The target is a CSD domain-containing protein from Ensifer.

Target sequence: MITGTIMRFDFNRGYGFVQPEDGSRAVYVDARALYRSGIKSIFPGQTFRFEIWKDEKGRIAARNLRL

Starting antibody Fv, numbered sequentially along each chain: VH: EVQLLESGPGLVKPSQTLSLTCTVSGGSISSIDYHWSWIRQHPGKGLEWIGYIYFTGRTNYNPSLKSRVAMSVDTSKNQFSLTLSSVTAADTAVYYCARDNLFIGAFDIWGQGTLVTVSS VL: DIQMTQSPSSLSASVGDRVTIACRASQSISILLNWYQQKPGKAPKLLIYAADNLESGVPSRFSGSGSGTDFTLTISSVRPEDFATYFCQQTVQYPDTFGQGTKVDIK

Predicted complex (target, then binder):
């Protein structure tokens, strides 16, 4: 689990990126991952704890997000 | 097709400021998907990441250069820029701008590079 | 900073040879390892990202493997156009860092 902050989220396209606190690179997050994690809304500066994984398209993505 | 092109003076005197601009064509610099990076390659040596700028103006610099580096973005011109102050001969390198694709975590598009020589 | 060490620094190969380049990280970088090809006078070109994902347009003779600290780039049957210098790069944390490069010469 790592902690990060929302950089930007494009609501029309349903994805965005989270910047980890520890200096790690930005991580892709989509509406599906948020929904599966029980997160219904997001705002600038909001932080999450999450896991990094490589998804089926080879992207470095967040899953299992928690407030 | 997205392309990146570096421009700026090829010769800079010691103690002066190196200034470079990267022009993005075939795509928009104003995108949540990308960091816009500068990377340099010293003669006969490897590559060194200088830093990135996001379209919002947010920056992240290599700690080794942080005190001398500034970056800026001009979304109206579709450009981002690098300044490196107080240069020495150690700053002689080929300077690249590059697009960091945040989906895959890699520099997927590079400019052609520009040689900057620091010499009296 | 995470140091990236490549081996060998250079090698020579004949057309058709299998070429293997190693990259070692000073600490675990998970799978966040990229490979770039650089031909003389040209910018680097992305070959492989996330350890083993081939970038679009890259020939299938290139492959990557590894996780943690030890990674490998393989060219299954080297071609004349593969004469170049190859760099690995970690991207798990900033600053991004690169290996020193491996020059591949074609005999």
């Amino acid at each position: 689990m790592i902690t990060g902050t929302i950089m930007r989220f494009d609501f029309n396209r349903g994805y965005g990126f989270v910047q980890p606190e520890d200096g790690s690179r930005a991580v892709y997050v989509d509406a599906r991952a948020l929904y599966r994690s029980g997160i219904k809304s997001i705002f600038p500066g909001q932080t999450f704890r999450f896991e990094i994984w490589k998804d089926e398209k080879g992207r470095i993505a967040a899953r299992n997000l928690r407030l | 097709e997205v392309q990146l092109l570096e421009s700026g003076p090829g010769l800079v005197k010691p103690s002066q400021t190196l200034s470079l601009t990267c022009t993005v064509s075939g795509g928009s610099i104003s995108s949540i998907d990308y960091h816009w990076s500068w990377i340099r390659q010293h003669p006969g040596k490897g590559l060194e990441w200088i830093g990135y700028i996001y379209f919002t103006g947010r920056t992240n610099y290599n700690p080794s250069l942080k005190s001398r580096v500034a970056m800026s973005v001009d979304t109206s011109k579709n450009q981002f820029s690098l300044t490196l102050s107080s240069v020495t001969a150690a700053d002689t390198a080929v300077y690249y701008c590059a697009r960091d694709n945040l989906f895959i975590g890699a520099f997927d598009i590079w400019g052609q590079g520009t040689l900057v020589t620091v010499s009296s | 900073d995470i140091q990236m060490t490549q081996s060998p620094s250079s090698l020579s190969a004949s057309v058709g040879d299998r070429v293997t380049i190693a990259c070692r990280a000073s600490q675990s970088i998970s799978i966040l390892l990229n490979w770039y090809q650089q031909k003389p006078g040209k910018a680097p070109k992305l070959l492989i990202y996330a350890a083993d994902n081939l970038e679009s347009g890259v020939p299938s003779r290139f492959s990557g493997s590894g996780s943690g600290t030890d990674f490998t780039l393989t060219i299954s049957s080297v071609r004349p156009e593969d004469f170049a210098t190859y760099f690995c790069q970690q991207t798990v944390q900033y600053p991004d860092t690169f290996g020193q490069g491996t020059k591949v010469d074609i005999k």

All structures and binding outcomes described here come from a structure prediction model, and none has been measured experimentally.

The first trial, heavy F103N, is predicted to be strongly deleterious. In the starting design, which remains the reference, heavy Phe103 in CDR-H3 lies against the target's Tyr15, Phe17, Tyr28 and Arg59 and forms a backbone-to-backbone hydrogen bond with Ile60. With asparagine, the model cannot place the antibody reliably. A small polar amide is probably a poor partner for this largely aromatic patch.

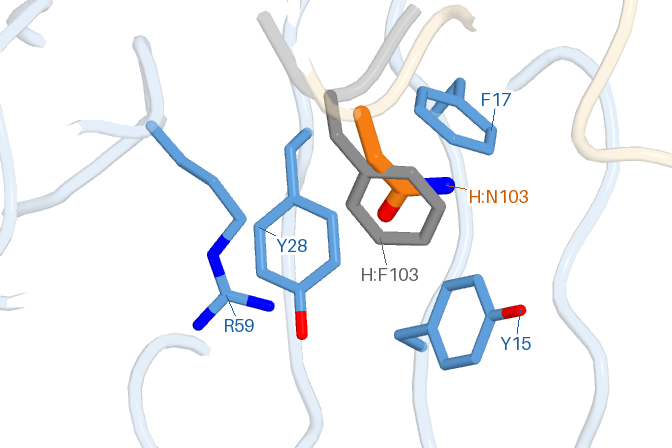
Heavy F103N is shown with target Tyr15, Phe17, Tyr28 and Arg59, the old side chain in gray, the new one in orange and target residues in blue. In every panel, a dashed line is a polar contact in that particular model; a bond that most other predictions lack is treated as absent in the text.

At the same position, heavy F103M is predicted to be neutral. Methionine keeps the contacts with target Tyr15, Phe17 and Tyr28, though not those with Arg59 and Ile60. This suggests that a sizeable nonpolar side chain matters more here than an aromatic ring as such. The reference keeps phenylalanine.

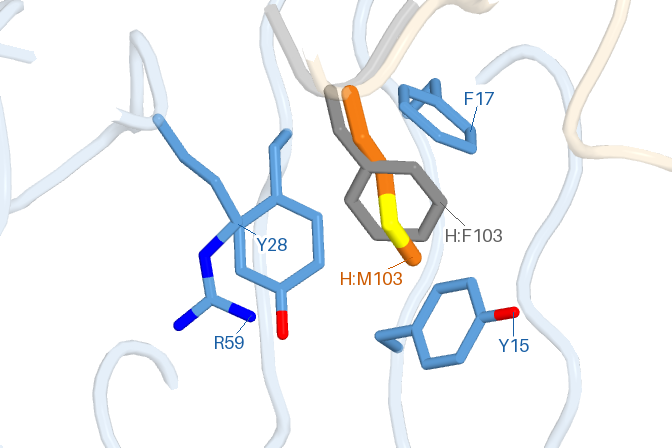
Heavy F103M is shown with target Tyr15, Phe17, Tyr28 and Arg59.

Heavy R58K + light L33V + light N53S is predicted to be beneficial and becomes the reference. In CDR-L2, light Ser53 preserves asparagine's hydrogen bond to target Lys54 but no longer rests against it, while light Ala50 now does. Heavy position 58 only grazes target Gln19 with either residue, and light position 33 makes no stable target contact. These small shifts neither explain the gain nor single out one mutation.

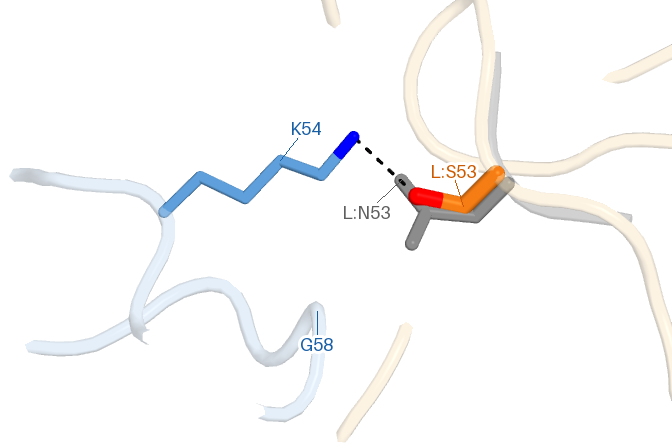
Light N53S is shown with target Lys54 and Gly58.

A large benefit is predicted for heavy G105W, which is carried forward. Glycine at this CDR-H3 position scarcely reaches target Arg25, whereas tryptophan lies against Arg25, Val27, Ile52 and Ile60 and hydrogen bonds to the backbone of Ala26. The indole probably fills vacant space, offering a broad nonpolar face together with a hydrogen bond donor. Around it, heavy Lys58 gains a hydrogen bond to target Gln19 and light Tyr94 meets Ser24, while light Thr91 and Val92 lose hydrogen bonds to Arg25.

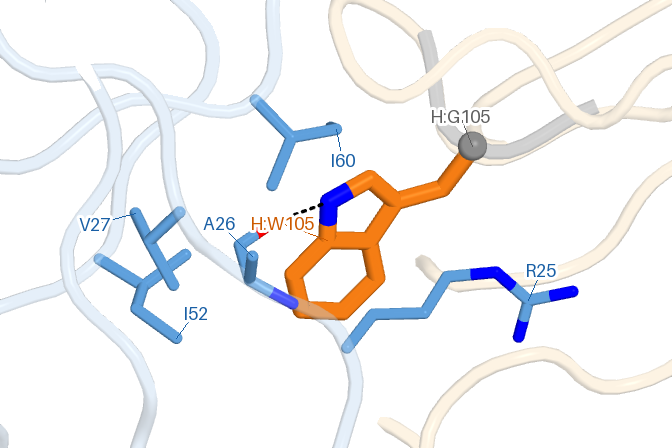
Heavy G105W is shown with target Arg25, Ala26, Val27, Ile52 and Ile60.

The combination heavy F103W + light L32F + light Y94R is predicted to be very harmful and is discarded. Heavy Trp103 retains phenylalanine's contacts, and light Phe32 adds target Ile52 to leucine's contact with Ile60. In CDR-L3, however, light Arg94 loses tyrosine's contact with target Ser24 and brings a positive charge close to Arg25. Repulsion is a plausible cause, although the mutations are not separated here.

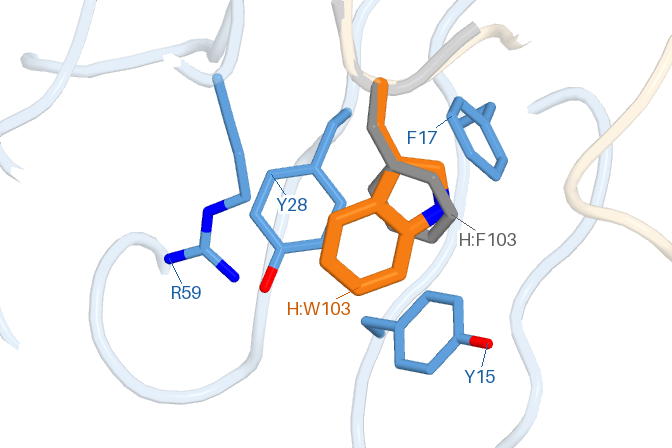
Heavy F103W is shown with target Tyr15, Phe17, Tyr28 and Arg59.

For heavy L102W + light Y94R, the prediction is again strongly deleterious, and the reference stands. Heavy Leu102 in CDR-H3 contacts target Phe17, and tryptophan extends to Met7, Arg25 and Ala26 as well. Yet heavy Ile32 loses target Tyr15 and Phe17, and heavy Asp33 trades packing against Tyr15 for Phe17, so the larger ring may displace CDR-H1. Light Arg94 again sits beside target Arg25, making it a suspect common to both combinations.

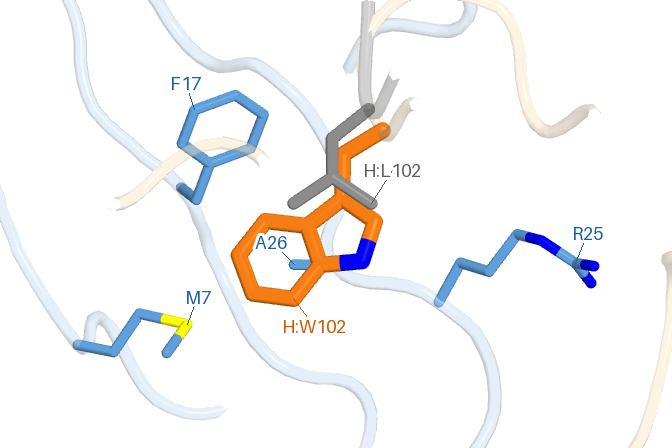
Heavy L102W is shown with target Met7, Phe17, Arg25 and Ala26.

On its own, light L32F is predicted to be helpful, and it joins the reference. This CDR-L1 residue now touches target Ile52 as well as Ile60, while heavy Trp105 gives up Ile52. The larger ring probably covers these nonpolar strand residues better than leucine does. The result also makes it an unlikely cause of the earlier combination's decline.

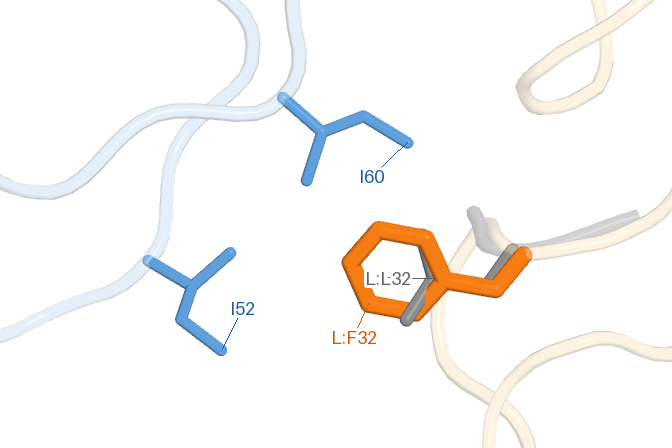
Light L32F is shown with target Ile52 and Ile60.

Light D52N is predicted to be harmless but brings no gain, so aspartate stays. The salt bridge from this CDR-L2 residue to target Lys54 becomes a hydrogen bond. An uncharged polar partner appears to serve the lysine about as well, perhaps because water weakens charge pairing at a protein surface.

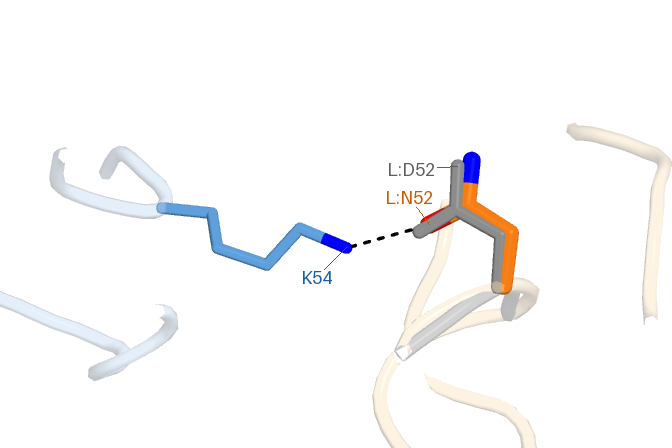
Light D52N is shown with target Lys54.

Heavy F103Y + heavy F107I is predicted to do substantial harm and is not retained. Heavy Tyr103 keeps the contacts with target Tyr28, Arg59 and Ile60, but hydrogen bonds to Tyr15 instead of packing against it. Heavy Ile107, also in CDR-H3, loses phenylalanine's marginal contact with target Arg25. The hydroxyl may suit the aromatic patch poorly, or the substitution at 107 may alter the loop's support; the trial cannot distinguish these.

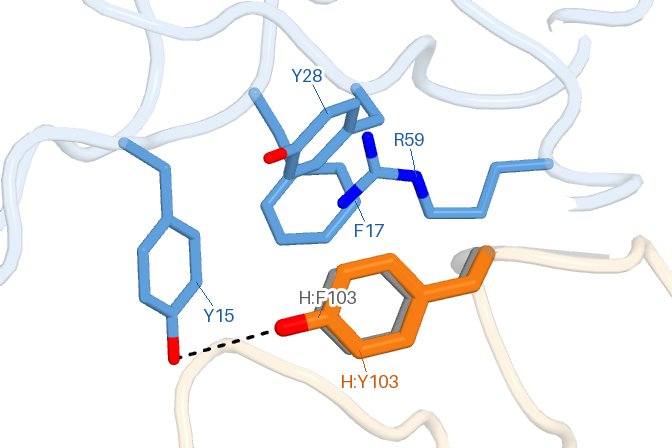
Heavy F103Y is shown with target Tyr15, Phe17, Tyr28 and Arg59.

The single mutation light Y94E is predicted to be highly deleterious, and tyrosine is kept. Tyrosine rests against target Ser24 and Arg25, whereas glutamate only brushes Gly23 and forms no salt bridge with the arginine. Heavy Tyr54 also loses target Met7, although light Val92 gains a backbone hydrogen bond to Ser24. Since designs with either charge at light position 94 fare badly, the ring's fit against this target loop probably matters more than charge.

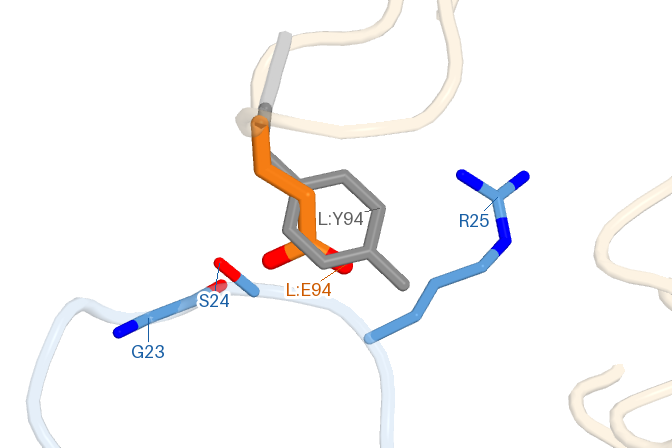
Light Y94E is shown with target Gly23, Ser24 and Arg25.

With heavy I32F + heavy W105G + light F32L, the predicted effect is severely harmful, and the reference is unchanged. Heavy Phe32 in CDR-H1 contacts target Arg8 and Asp10, with a backbone hydrogen bond to Arg8, but abandons isoleucine's contacts with Tyr15 and Phe17. The two reversions remove tryptophan's packing and hydrogen bond, along with the light chain's contact with target Ile52. Because both undo earlier gains, the effect of heavy I32F itself remains unknown.

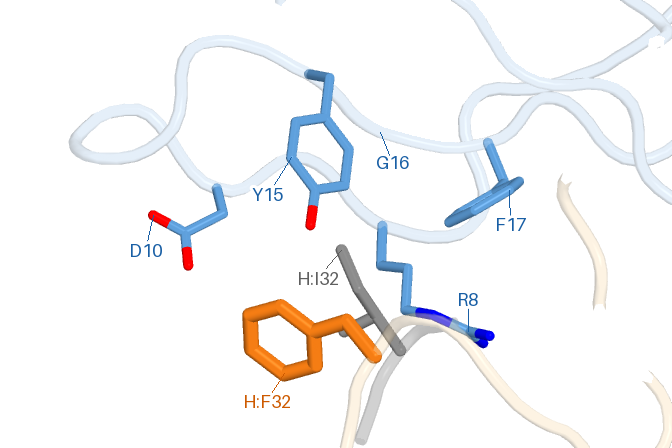
Heavy I32F is shown with target Arg8, Asp10, Tyr15, Gly16 and Phe17.

Heavy H35Y + light V92N is predicted to be beneficial, and the pair enters the reference. Histidine at this CDR-H1 position has no lasting target contact, while tyrosine just reaches Met7, Gln19 and Ala26. Light position 92 in CDR-L3 skims target Ser24 before and after, and light Phe32 loses Ile52. The tyrosine may fill a little space, but such faint contacts do not account for the improvement, and either mutation could be responsible.

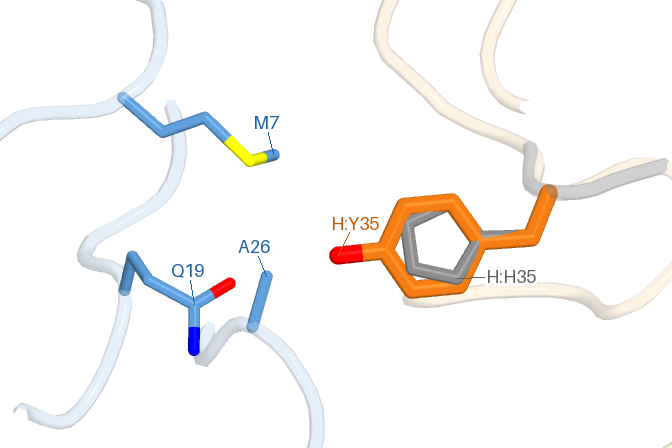
Heavy H35Y is shown with target Met7, Gln19 and Ala26.

Heavy I104L + light A50R is predicted to be deleterious and is set aside. In CDR-L2, light Ala50 lies against target Lys54 and hydrogen bonds to it through its backbone; arginine instead contacts Ile60 and bonds to the backbone of Gly58. Heavy Leu104 loses isoleucine's slight contacts with target Gly58 and Ile60, and neighbouring heavy Phe103 loses both Arg59 and its backbone bond to Ile60. Either mutation might unsettle CDR-H3, and a long cation may be unwelcome near target Lys54.

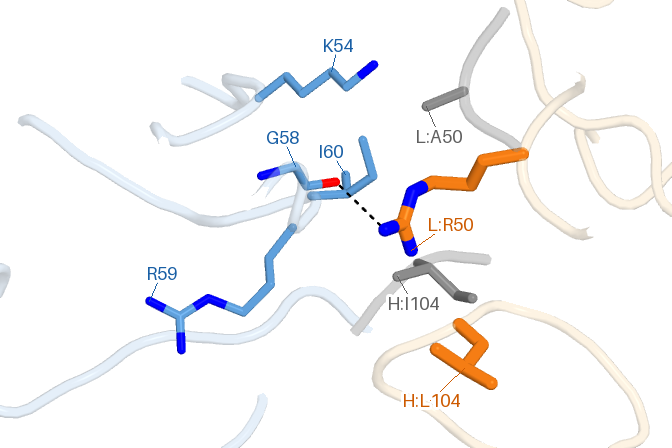
Light A50R and heavy I104L are shown with target Lys54, Gly58, Arg59 and Ile60.

The prediction for light D52T + light D96S is neutral, leaving the reference in place. Light Thr52 replaces the salt bridge to target Lys54 with a hydrogen bond, as asparagine did. Light Ser96 in CDR-L3 gives up a salt bridge to target Arg25, and light Thr91 loses its backbone bond to that residue. A new hydrogen bond from light Tyr94 to the arginine, which also remains paired with heavy Asp100, may compensate.

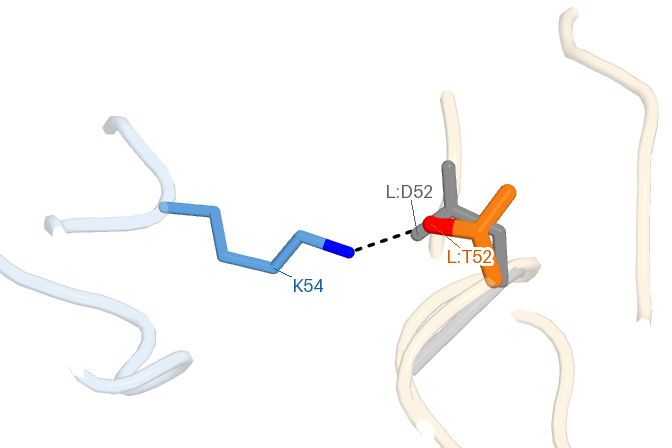
Light D52T is shown with target Lys54.

The double reversion heavy Y35H + heavy W105G is predicted to be markedly harmful, so both aromatic residues are kept. Glycine forfeits the packing against target Arg25, Val27 and Ile60 and the hydrogen bond to Ala26, while histidine retains only a faint contact with Met7. Heavy Lys58 also loses target Gln19, and light Tyr94 loses Ser24. Given the large gain from heavy G105W alone, removing the tryptophan probably explains much of the decline.

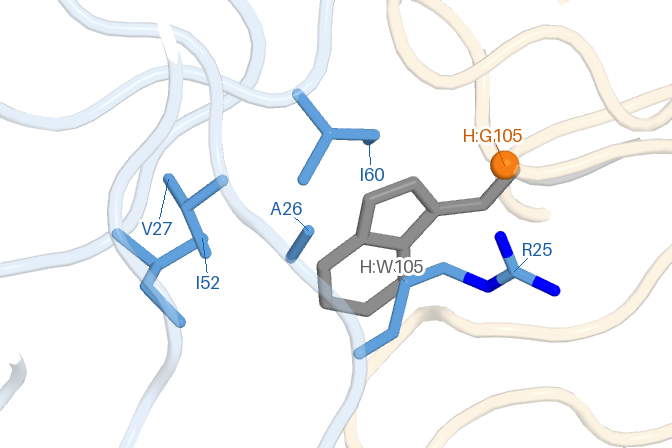
Heavy W105G is shown with target Arg25, Ala26, Val27, Ile52 and Ile60.

Light N92R is predicted to be neutral and is not adopted. Where asparagine only grazes target Ser24, arginine forms a salt bridge with Asp22, and light Phe32 regains Ile52. The cost of ordering a flexible side chain and stripping water from the charges may offset the added attraction.

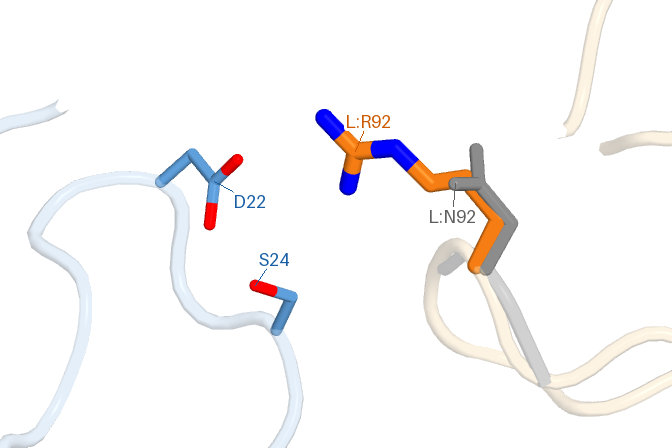
Light N92R is shown with target Asp22 and Ser24.

Heavy I32V + light I31W + light F32S is predicted to be harmful, and none of these is carried forward. Heavy Val32 keeps target Arg8 but loses Tyr15 and Phe17. In CDR-L1, light Trp31 exchanges isoleucine's contact with target Lys54 for Ile52, Trp53 and Ile60, while light Ser32 loses its hold on Ile60. The new tryptophan contacts and a salt bridge from heavy Asp33 to target Arg13 apparently fail to repay the lost packing, though individual contributions are unresolved.

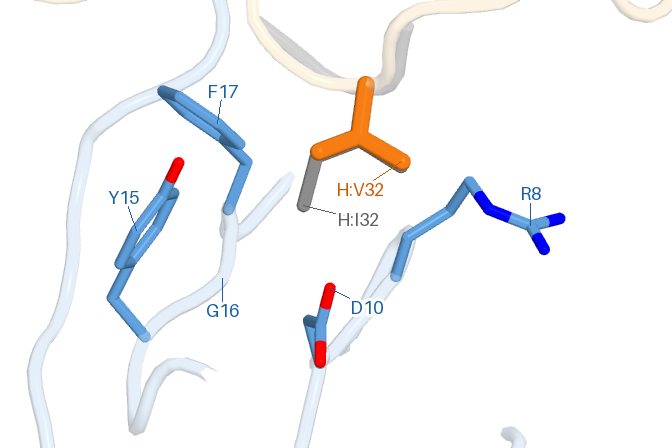
Heavy I32V is shown with target Arg8, Asp10, Tyr15, Gly16 and Phe17.

A strongly deleterious effect is predicted for heavy D100S + heavy L102V, and the reference is retained. Serine removes the CDR-H3 salt bridge to target Arg25. Valine still touches target Phe17, but heavy Ile32 loses Arg8 and Phe17, and heavy Asp33 no longer lies against Tyr15. The missing charge, a shift caused by the shorter side chain, or both could be responsible.

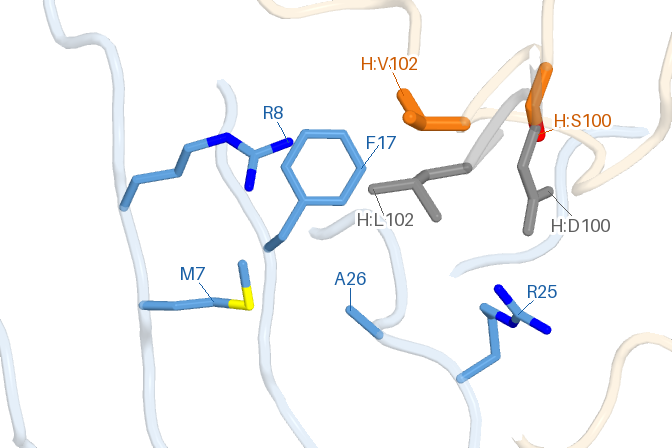
Heavy L102V and heavy D100S are shown with target Met7, Arg8, Phe17, Arg25 and Ala26.

The best design overall is therefore the reference established by heavy H35Y + light V92N. It carries heavy H35Y + R58K + G105W and light L32F + L33V + N53S + V92N. Its interface is modelled with confidence, and it is predicted to bind far better than the starting antibody.

Final sequence: VH: EVQLLESGPGLVKPSQTLSLTCTVSGGSISSIDYYWSWIRQHPGKGLEWIGYIYFTGKTNYNPSLKSRVAMSVDTSKNQFSLTLSSVTAADTAVYYCARDNLFIWAFDIWGQGTLVTVSS VL: DIQMTQSPSSLSASVGDRVTIACRASQSISIFVNWYQQKPGKAPKLLIYAADSLESGVPSRFSGSGSGTDFTLTISSVRPEDFATYFCQQTNQYPDTFGQGTKVDIK

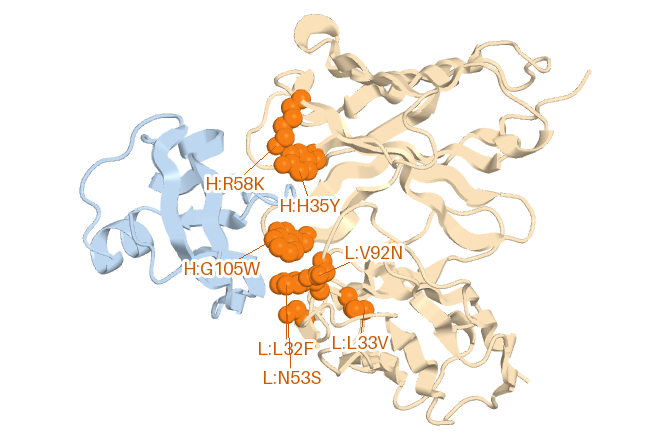
The final complex is shown with the target in pale blue, the antibody in pale orange and side chains that differ from the start as orange spheres.

Against this target, the predictions favor close nonpolar packing over two neighbouring surfaces. The aromatic patch of target Tyr15, Phe17 and Tyr28 is best served by phenylalanine or methionine at heavy 103, flanked by heavy Leu102 and Ile32. The surface formed by target Arg25, Val27, Ile52 and Ile60 favors large rings, above all heavy Trp105 with its hydrogen bond to Ala26, and also light Phe32. The target's Ser24 and Arg25 favor tyrosine at light 94.

Charge pairing appears less decisive. Target Lys54 accepts an acidic or uncharged hydrogen bonding partner at light 52, and an extra salt bridge from light 92 brings no predicted gain. Of the acids facing target Arg25, light Asp96 seems dispensable, whereas heavy Asp100 is prudent to keep, although its role was never isolated.

The predictions most clearly disfavor a small polar residue at heavy 103, glycine at heavy 105 and glutamate at light 94. On the weaker evidence of combined mutations, they also discourage arginine at light 50 or 94, and changes of size at heavy 32 or 102 that accompany a loosening of CDR-H1 from the aromatic patch.